Reading a minibinder interface on a DUF1643 protein

Target, a DUF1643 domain-containing protein from Hyphomicrobiales: MTDMMMSKGAIFSPCEKYRYLLWRIWDQSKPLLMMVMMNPSTADAEANDPTVERCQRRASQNGYGGLVVLNSMAYRSTDPSVLDDMPSGERFGPDNADYLTRALDLAAAGAADVVCGWGEPGHRLAPYAWFSTQASRRKVTLWCLGKNRSGAPKHPLYVPYSKALEWLAGTNKWEAGEPVARAKT

Starting binder, 64 residues: MDIEEYFRRASEEARAALNKLSEEDQELIQEVLEQGEYSLSELVTLWASSPPGERPERIRALLR

Computed backbone of the complex, before any changes:
């Protein structure tokens, strides 16, 4: 059975070095799953890569009506080791902070859950403290699908679709409540 | 809601606000933006909400 896709696309920088946003919307009456990954790989406005495909299925199976993919670093690369050699501002991307904070605003409004899955390299390289602070200021919880031994949020490819969201950061643990998708089901 | 419009609007509004400033003030804000610790929207909001005589000083205070 083919799902009806109501909206899909991606937003790239004019130079195309950065992808700030990717989305797939199939049911506007339901909340969004906002995944924050390490950095963009090959997916674009039309085509999923394996990570986006898995995230889309996760969203569909867990009460979400759409997927939005953002990144802790917006620089496009299939080889994450190139990010190690880049200045932090360059790998982050000049407009990425605006997209990330806009995503937090949707979560603060009760329209989305923010789930982090950037893994060990993302946890080492990205400005996690800044993002956590922005979430806390908005009283938004950053969720994850579990943590590696280092505390880094697990990449979604390696986690069952049924995994319940865990608190990662943002609003403190005992004020987090439940993900929006569960409250609406 | 239109996802593309929602996300683009913030970036476009921040750019428009930045472009109205003098070249000197734009360069200062760009320097802070390149640190990767603030959004352009946050910086232009701080600028607009600051007393005019204190604007460059308040942005400069964010430099490492």
């Amino acid at each position: 059975m083919t799902d009806m896709m109501m909206s899909k696309g991606a937003i790239f920088s004019p130079c195309e070095k950065y992808r700030y946003l990717l989305w797939r919307i199939w049911d506007q009456s339901k909340p969004l799953l906002m995944m924050v990954m390490m950095n963009p790989s090959t997916a674009d406005a039309e085509a999923n890569d394996p990570t986006v495909e898995r995230c889309q299925r996760r969203a569909s199976q867990n009460g979400y009506g759409g997927l939005v993919v953002l990144n802790s670093m917006a620089y496009r690369s299939t080889d994450p080791s190139v990010l190690d050699d880049m200045p932090s501002g360059e790998r982050f991307g000049p407009d990425n902070a605006d997209y990330l904070t806009r995503a937090l605003d949707l979560a603060a409004a009760g329209a989305a859950d923010v789930v982090c899955g950037w893994g060990e390299p993302g946890h080492r390289l990205a400005p996690y403290a800044w993002f956590s602070t922005q979430a806390s200021r908005r009283k938004v919880t950053l969720w994850c699908l579990g943590k590696n031994r280092s505390g880094a949020p697990k990449h979604p490819l390696y986690v069952p679709y049924s995994k319940a969201l865990e608190w990662l950061a943002g609003t403190n643990k005992w004020e987090a409540g439940e993900p929006v998708a569960r409250a609406k089901t | 809601m239109d996802i593309e419009e929602y996300f683009r609007r913030a970036s476009e509004e921040a750019r428009a606000a930045l472009n109205k400033l003098s070249e000197e003030d734009q360069e200062l804000i760009q320097e802070v933006l390149e640190q990767g610790e603030y959004s352009l929207s946050e910086l232009v909001t701080l600028w607009a909400s600051s007393p005019p005589g204190e604007r460059p000083e308040r942005i400069r205070a964010l430099l490492r």

The binder's first helix lies across target strand residues Ile11, Leu21, Trp23 and Ile25 and along the target helix spanning Asp95 to Leu106. A binder loop and the start of the third helix meet target Ala97, Asp98 and Trp130.

Nothing here is measured in a lab: structures and outcomes alike come from computation. Each variant is compared with the parent sequence, the best design up to that point.

1. What does alanine in place of Glu42, in the binder's third helix, do? Prediction: binding is essentially unchanged. The glutamate only grazes target Trp130 and Gln134, and alanine makes no lasting contact, so little seems to depend on this side chain. The parent sequence stays.

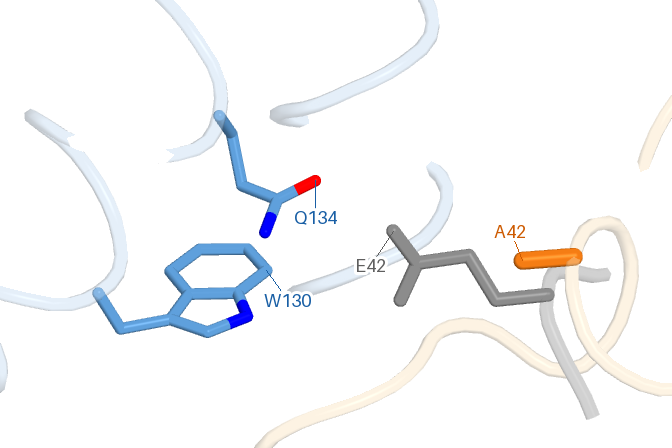
Alanine in place of Glu42 near target Trp130 and Gln134, with the old side chain gray, the new one orange and target residues blue. Throughout, dashed lines are the polar contacts of just the one model drawn; the text follows the consensus of the predictions, so the two can differ.

2. How does phenylalanine in place of Leu40, at the start of that helix, fare? Prediction: it comes out behind and is dropped. Leu40 hydrogen-bonds to target Asp98 through its backbone, and the variant cannot be placed reliably on the target. Phenylalanine has the same backbone, so that contact does not explain the loss.

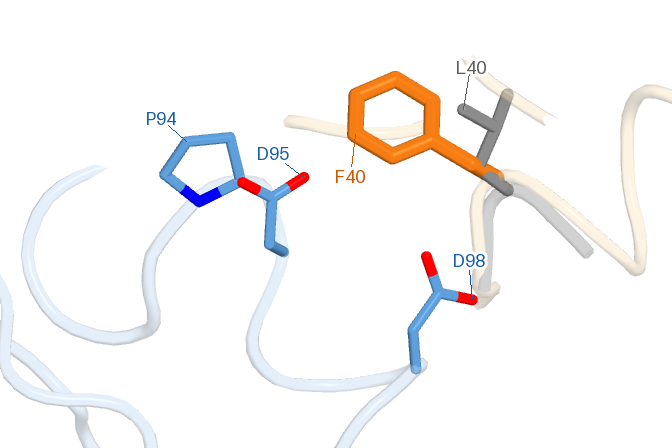
Phenylalanine in place of Leu40, with target Pro94, Asp95 and Asp98.

3. What about methionine in place of Phe7 and lysine in place of Ser11, both in the first helix? Prediction: affinity is lower, and neither is kept. Phe7 nestles among target Leu21, Tyr99, Arg102, Ala103 and Leu106, while Ser11 just brushes Asp95 and Tyr99. The variant's placement is uncertain. A flexible chain may fill the ring's space poorly, but either substitution could be responsible.

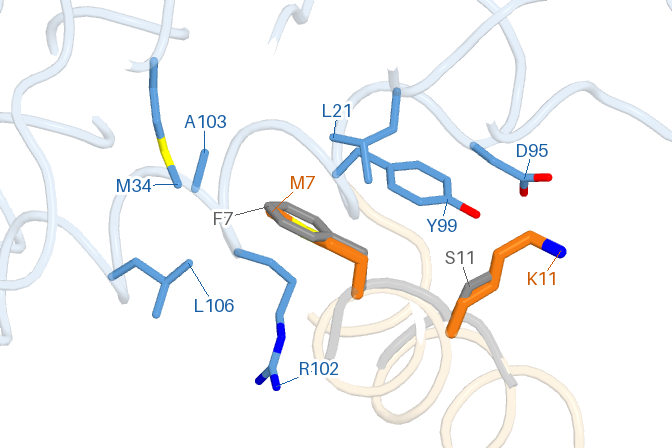
Methionine in place of Phe7 and lysine in place of Ser11, with target residues including Leu21, Asp95, Tyr99 and Arg102.

4. What follows from glutamate in place of Ile3, early in the first helix? Prediction: binding is greatly reduced, so isoleucine stays. Ile3 rests on target Trp23 and Ile25, and with glutamate no dependable binding arrangement emerges. A charged group probably pays heavily for giving up water against these nonpolar side chains.

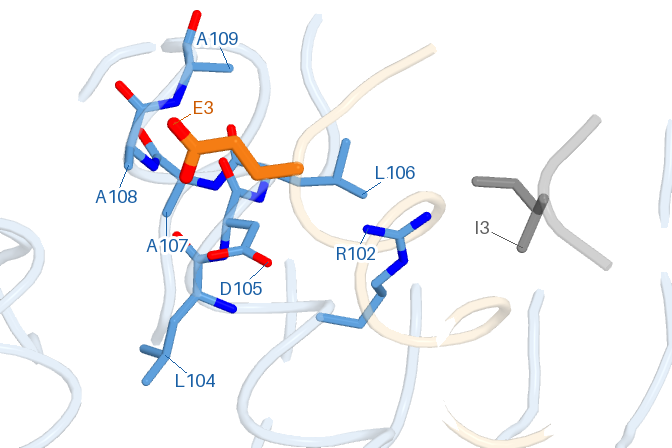
Glutamate in place of Ile3, laid onto the parent's pose, with target residues including Arg102, Asp105 and Leu106.

5. And leucine in place of Tyr6, one turn along? Prediction: the substitution is unfavorable and is set aside. Tyr6 lies against target Arg102 and Leu106 and hydrogen-bonds to Arg102 through both its backbone and its side chain. The model is unsure where the variant sits. Leucine lacks the ring and the hydroxyl, and both may matter.

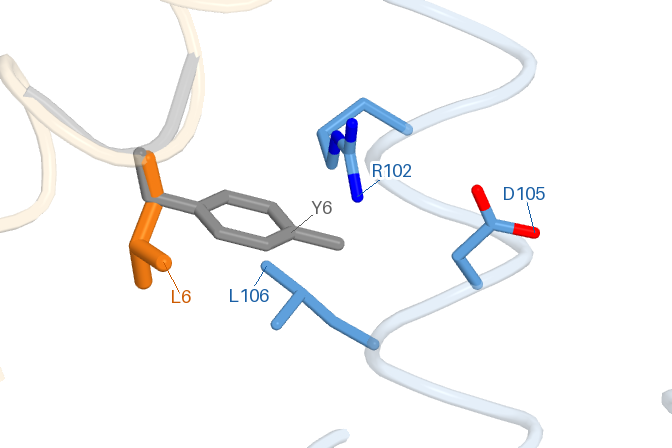
Leucine in place of Tyr6, with target Arg102, Asp105 and Leu106.

6. What does phenylalanine in place of Glu37, in the loop before the third helix, do? Prediction: binding is improved, and this variant becomes the parent sequence. Glu37 offers only a backbone hydrogen bond to target Trp130. Phenylalanine keeps it and also settles against Phe92, Pro127 and Trp130. Covering this cluster of nonpolar rings likely accounts for the gain.

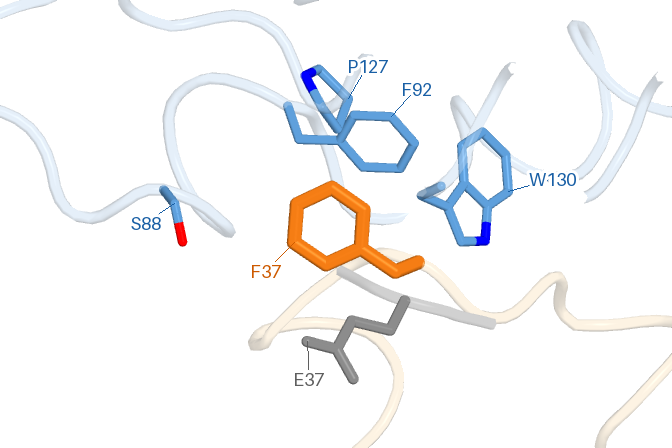
Phenylalanine in place of Glu37, with target Ser88, Phe92, Pro127 and Trp130.

7. How do leucine in place of Phe7 and glutamate in place of Gln35, in the second helix, fare together? Prediction: they fall far behind and are discarded. Gln35 scarcely reaches target Gly89, whereas Phe7 fills the pocket around Leu21 and Tyr99. The variant has no trustworthy placement. Losing the ring is the likelier cause, though the added charge cannot be excluded.

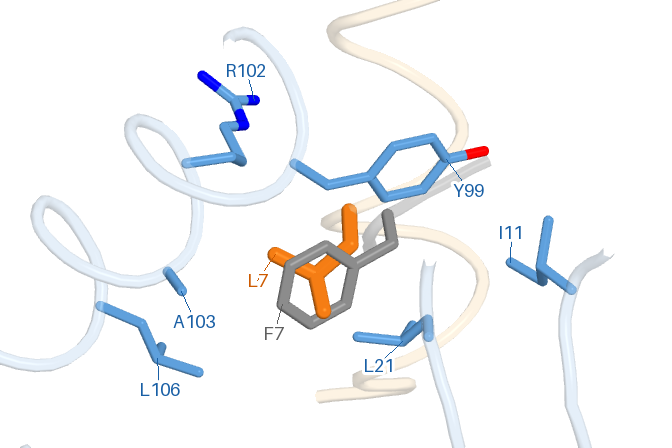
Leucine in place of Phe7, with target residues including Leu21, Tyr99, Arg102 and Ala103.

8. What happens with phenylalanine in place of Tyr6? Prediction: affinity is lower, so tyrosine remains. The ring still lies against target Arg102 and Leu106, and the binder's backbone still bonds to Arg102. What disappears is the side-chain hydrogen bond to the backbone of Arg102. This suggests that the hydroxyl, also absent from leucine, contributes.

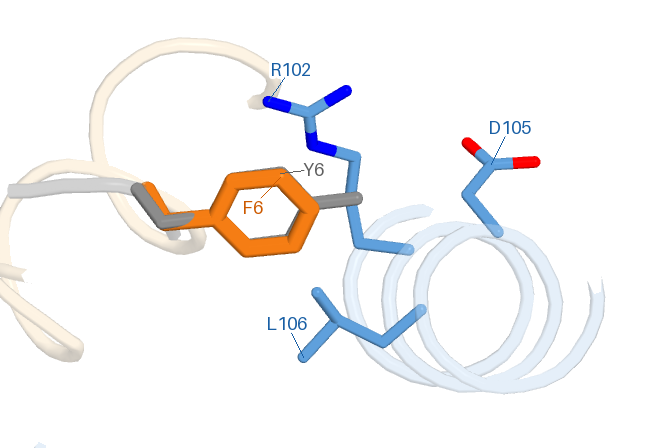
Phenylalanine in place of Tyr6, with target Arg102, Asp105 and Leu106.

9. What is the effect of aspartate in place of Phe7? Prediction: it is strongly unfavorable and is not kept. The ring's packing against target Leu21, Tyr99 and their neighbors gives way to an unresolved binding arrangement. A short, charged side chain probably leaves this largely nonpolar pocket underfilled, and is costly to bury.

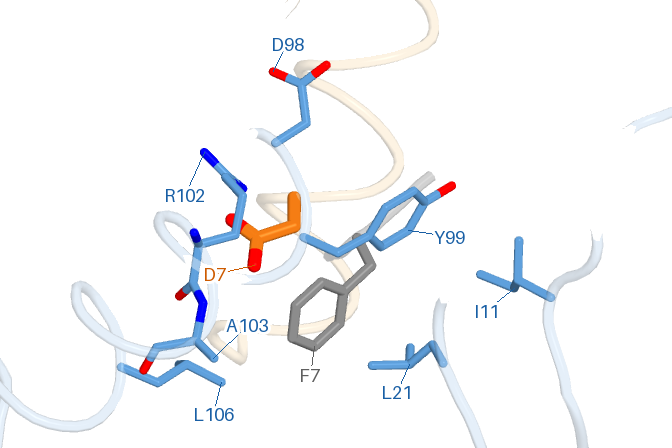
Aspartate in place of Phe7, laid onto the parent's pose, with target residues including Leu21, Tyr99 and Arg102.

10. How does phenylalanine in place of Leu40 fare now that the binder carries Phe37? Prediction: binding is sharply reduced, and leucine stays. The parent has the backbone bond to target Asp98, while the variant again cannot be positioned with confidence. The larger ring might disturb the binder's own packing, but the contacts do not show this.

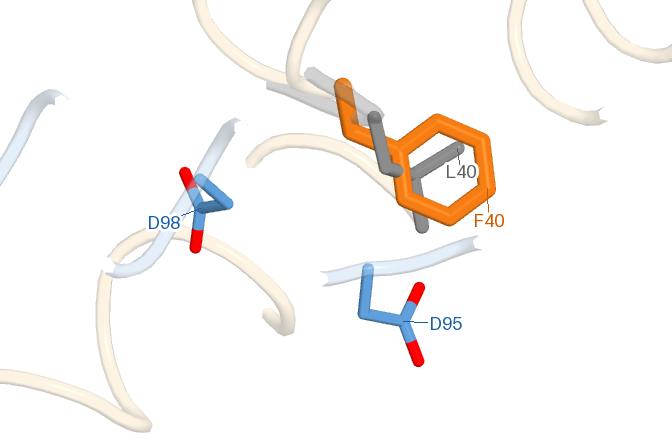
Phenylalanine in place of Leu40, with target Asp95 and Asp98.

11. What about arginine in place of Glu34, in the second helix? Prediction: it comes out ahead and joins the parent sequence. Both residues only skim target Gly89 and Glu90, and binder Ser41 loses its side-chain hydrogen bond to Asp98, so direct contacts do not explain the gain. A positive charge may simply suit the neighborhood of Glu90 better than a negative one.

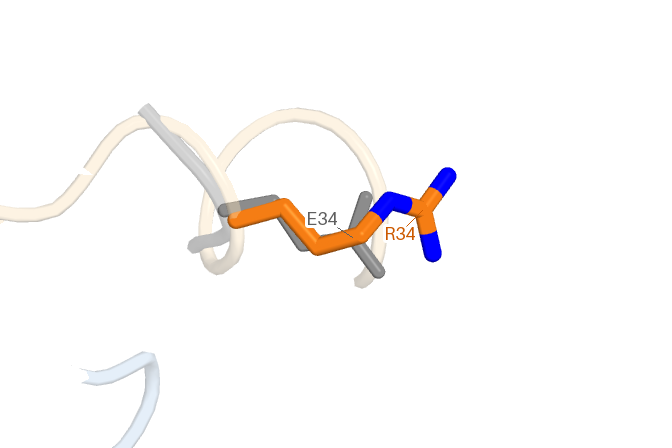
Arginine in place of Glu34, with no target residue close enough to be drawn.

12. What does lysine in place of Arg8, in the first helix, do? Prediction: affinity is about the same, and arginine is retained. Both lean on target Ile11, probably through the hydrocarbon stretch that these long, basic side chains share.

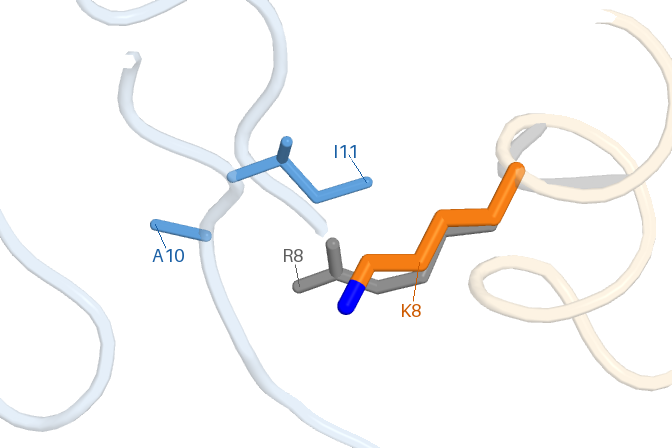
Lysine in place of Arg8, with target Ala10 and Ile11.

13. What follows from leucine in place of Phe7 with glutamate in place of Phe37? Prediction: affinity is much lower, and both phenylalanines stay. The variant removes one ring from the target's Leu21 pocket and another from its Trp130 cluster, and finds no reliable position. Undoing the gain at position 37 probably contributes, but the two effects cannot be separated.

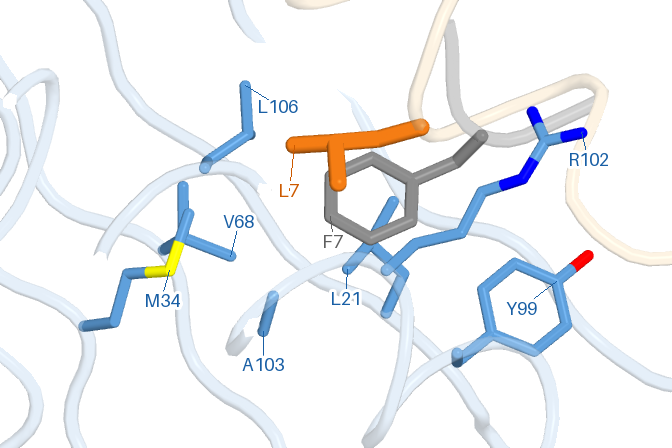
Leucine in place of Phe7, with target residues including Leu21, Met34, Tyr99 and Arg102.

14. How do glutamine in place of Ala10 and glutamine in place of Ser11, in the first helix, fare? Prediction: binding is greatly improved, and both enter the parent sequence. Ala10 simply rests on target Arg102, whereas Gln10 adds a hydrogen bond. Ser11 has no stable contact in the parent, while Gln11 reaches target Asp98. Binder Phe7 loses touch with Leu106. Longer, neutral polar side chains seem to suit this charged surface, though neither can be credited alone.

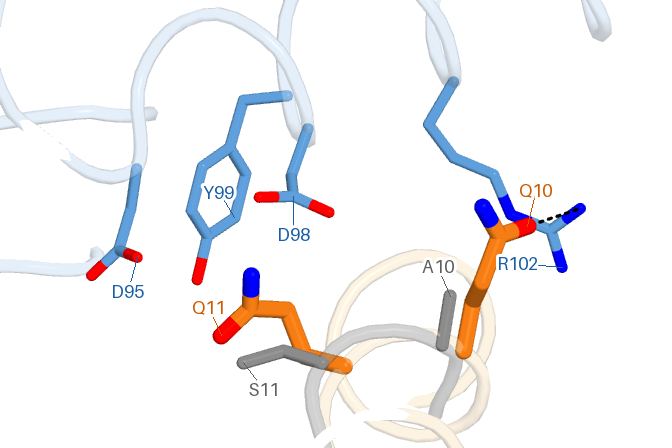
Glutamines in place of Ala10 and Ser11, with target Asp95, Asp98, Tyr99 and Arg102.

15. And valine in place of Ile3 with valine in place of Leu33, in the second helix? Prediction: binding is roughly unchanged, so the parent sequence stands. Val3 keeps the contacts with target Trp23 and Ile25, and Val33 rests on Pro94, which leucine hardly reaches. Binder Phe7 gains contact with target Met34, but binder Arg9 approaches the similarly charged target Arg102. These shifts may be minor or may cancel.

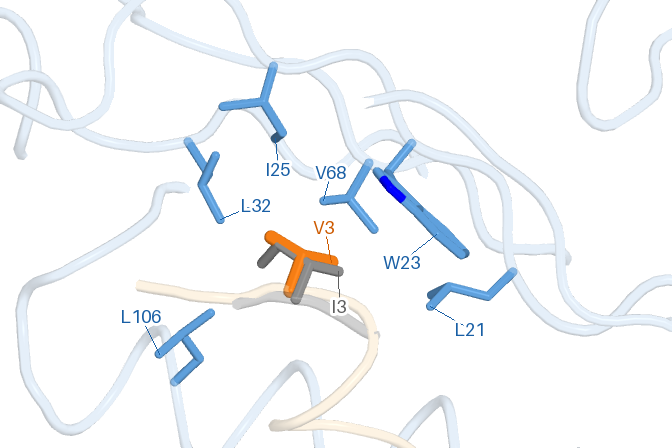
Valine in place of Ile3, with target residues including Trp23, Ile25 and Leu32.

The best design overall is variant 14, which carries Gln10, Gln11, Arg34 and Phe37. It comes out far ahead of the starting binder in the prediction, with a confidently modelled interface.

Final sequence: MDIEEYFRRQQEEARAALNKLSEEDQELIQEVLRQGFYSLSELVTLWASSPPGERPERIRALLR

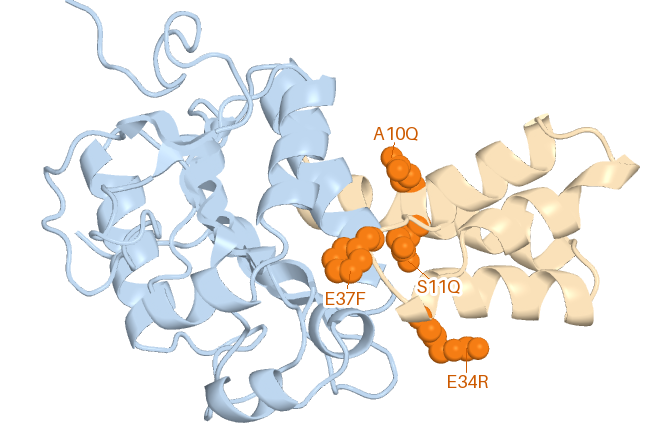
The whole final complex, with the target pale blue, the binder pale orange and side chains that differ from the start as orange spheres.

The predictions favor a binder whose first helix carries much of the interface. It has a branched nonpolar residue at position 3 against target Trp23 and Ile25, tyrosine at 6 bonding to Arg102, and phenylalanine at 7 in the pocket by Leu21 and Tyr99. Glutamines at 10 and 11 are favored as a pair, meeting target Arg102 and Asp98. Beyond that helix, the predictions favor phenylalanine at 37 against target Phe92, Pro127 and Trp130, arginine over glutamate at 34, and leucine at 40, whose backbone bonds to Asp98. Positions 8 and 42 tolerate the substitutions tried.

The predictions argue against acidic residues at 3 or 7, losing the hydroxyl at 6, and phenylalanine at 40. Every variant lacking Phe7 is also computed to be unfavorable, although only aspartate is tested alone.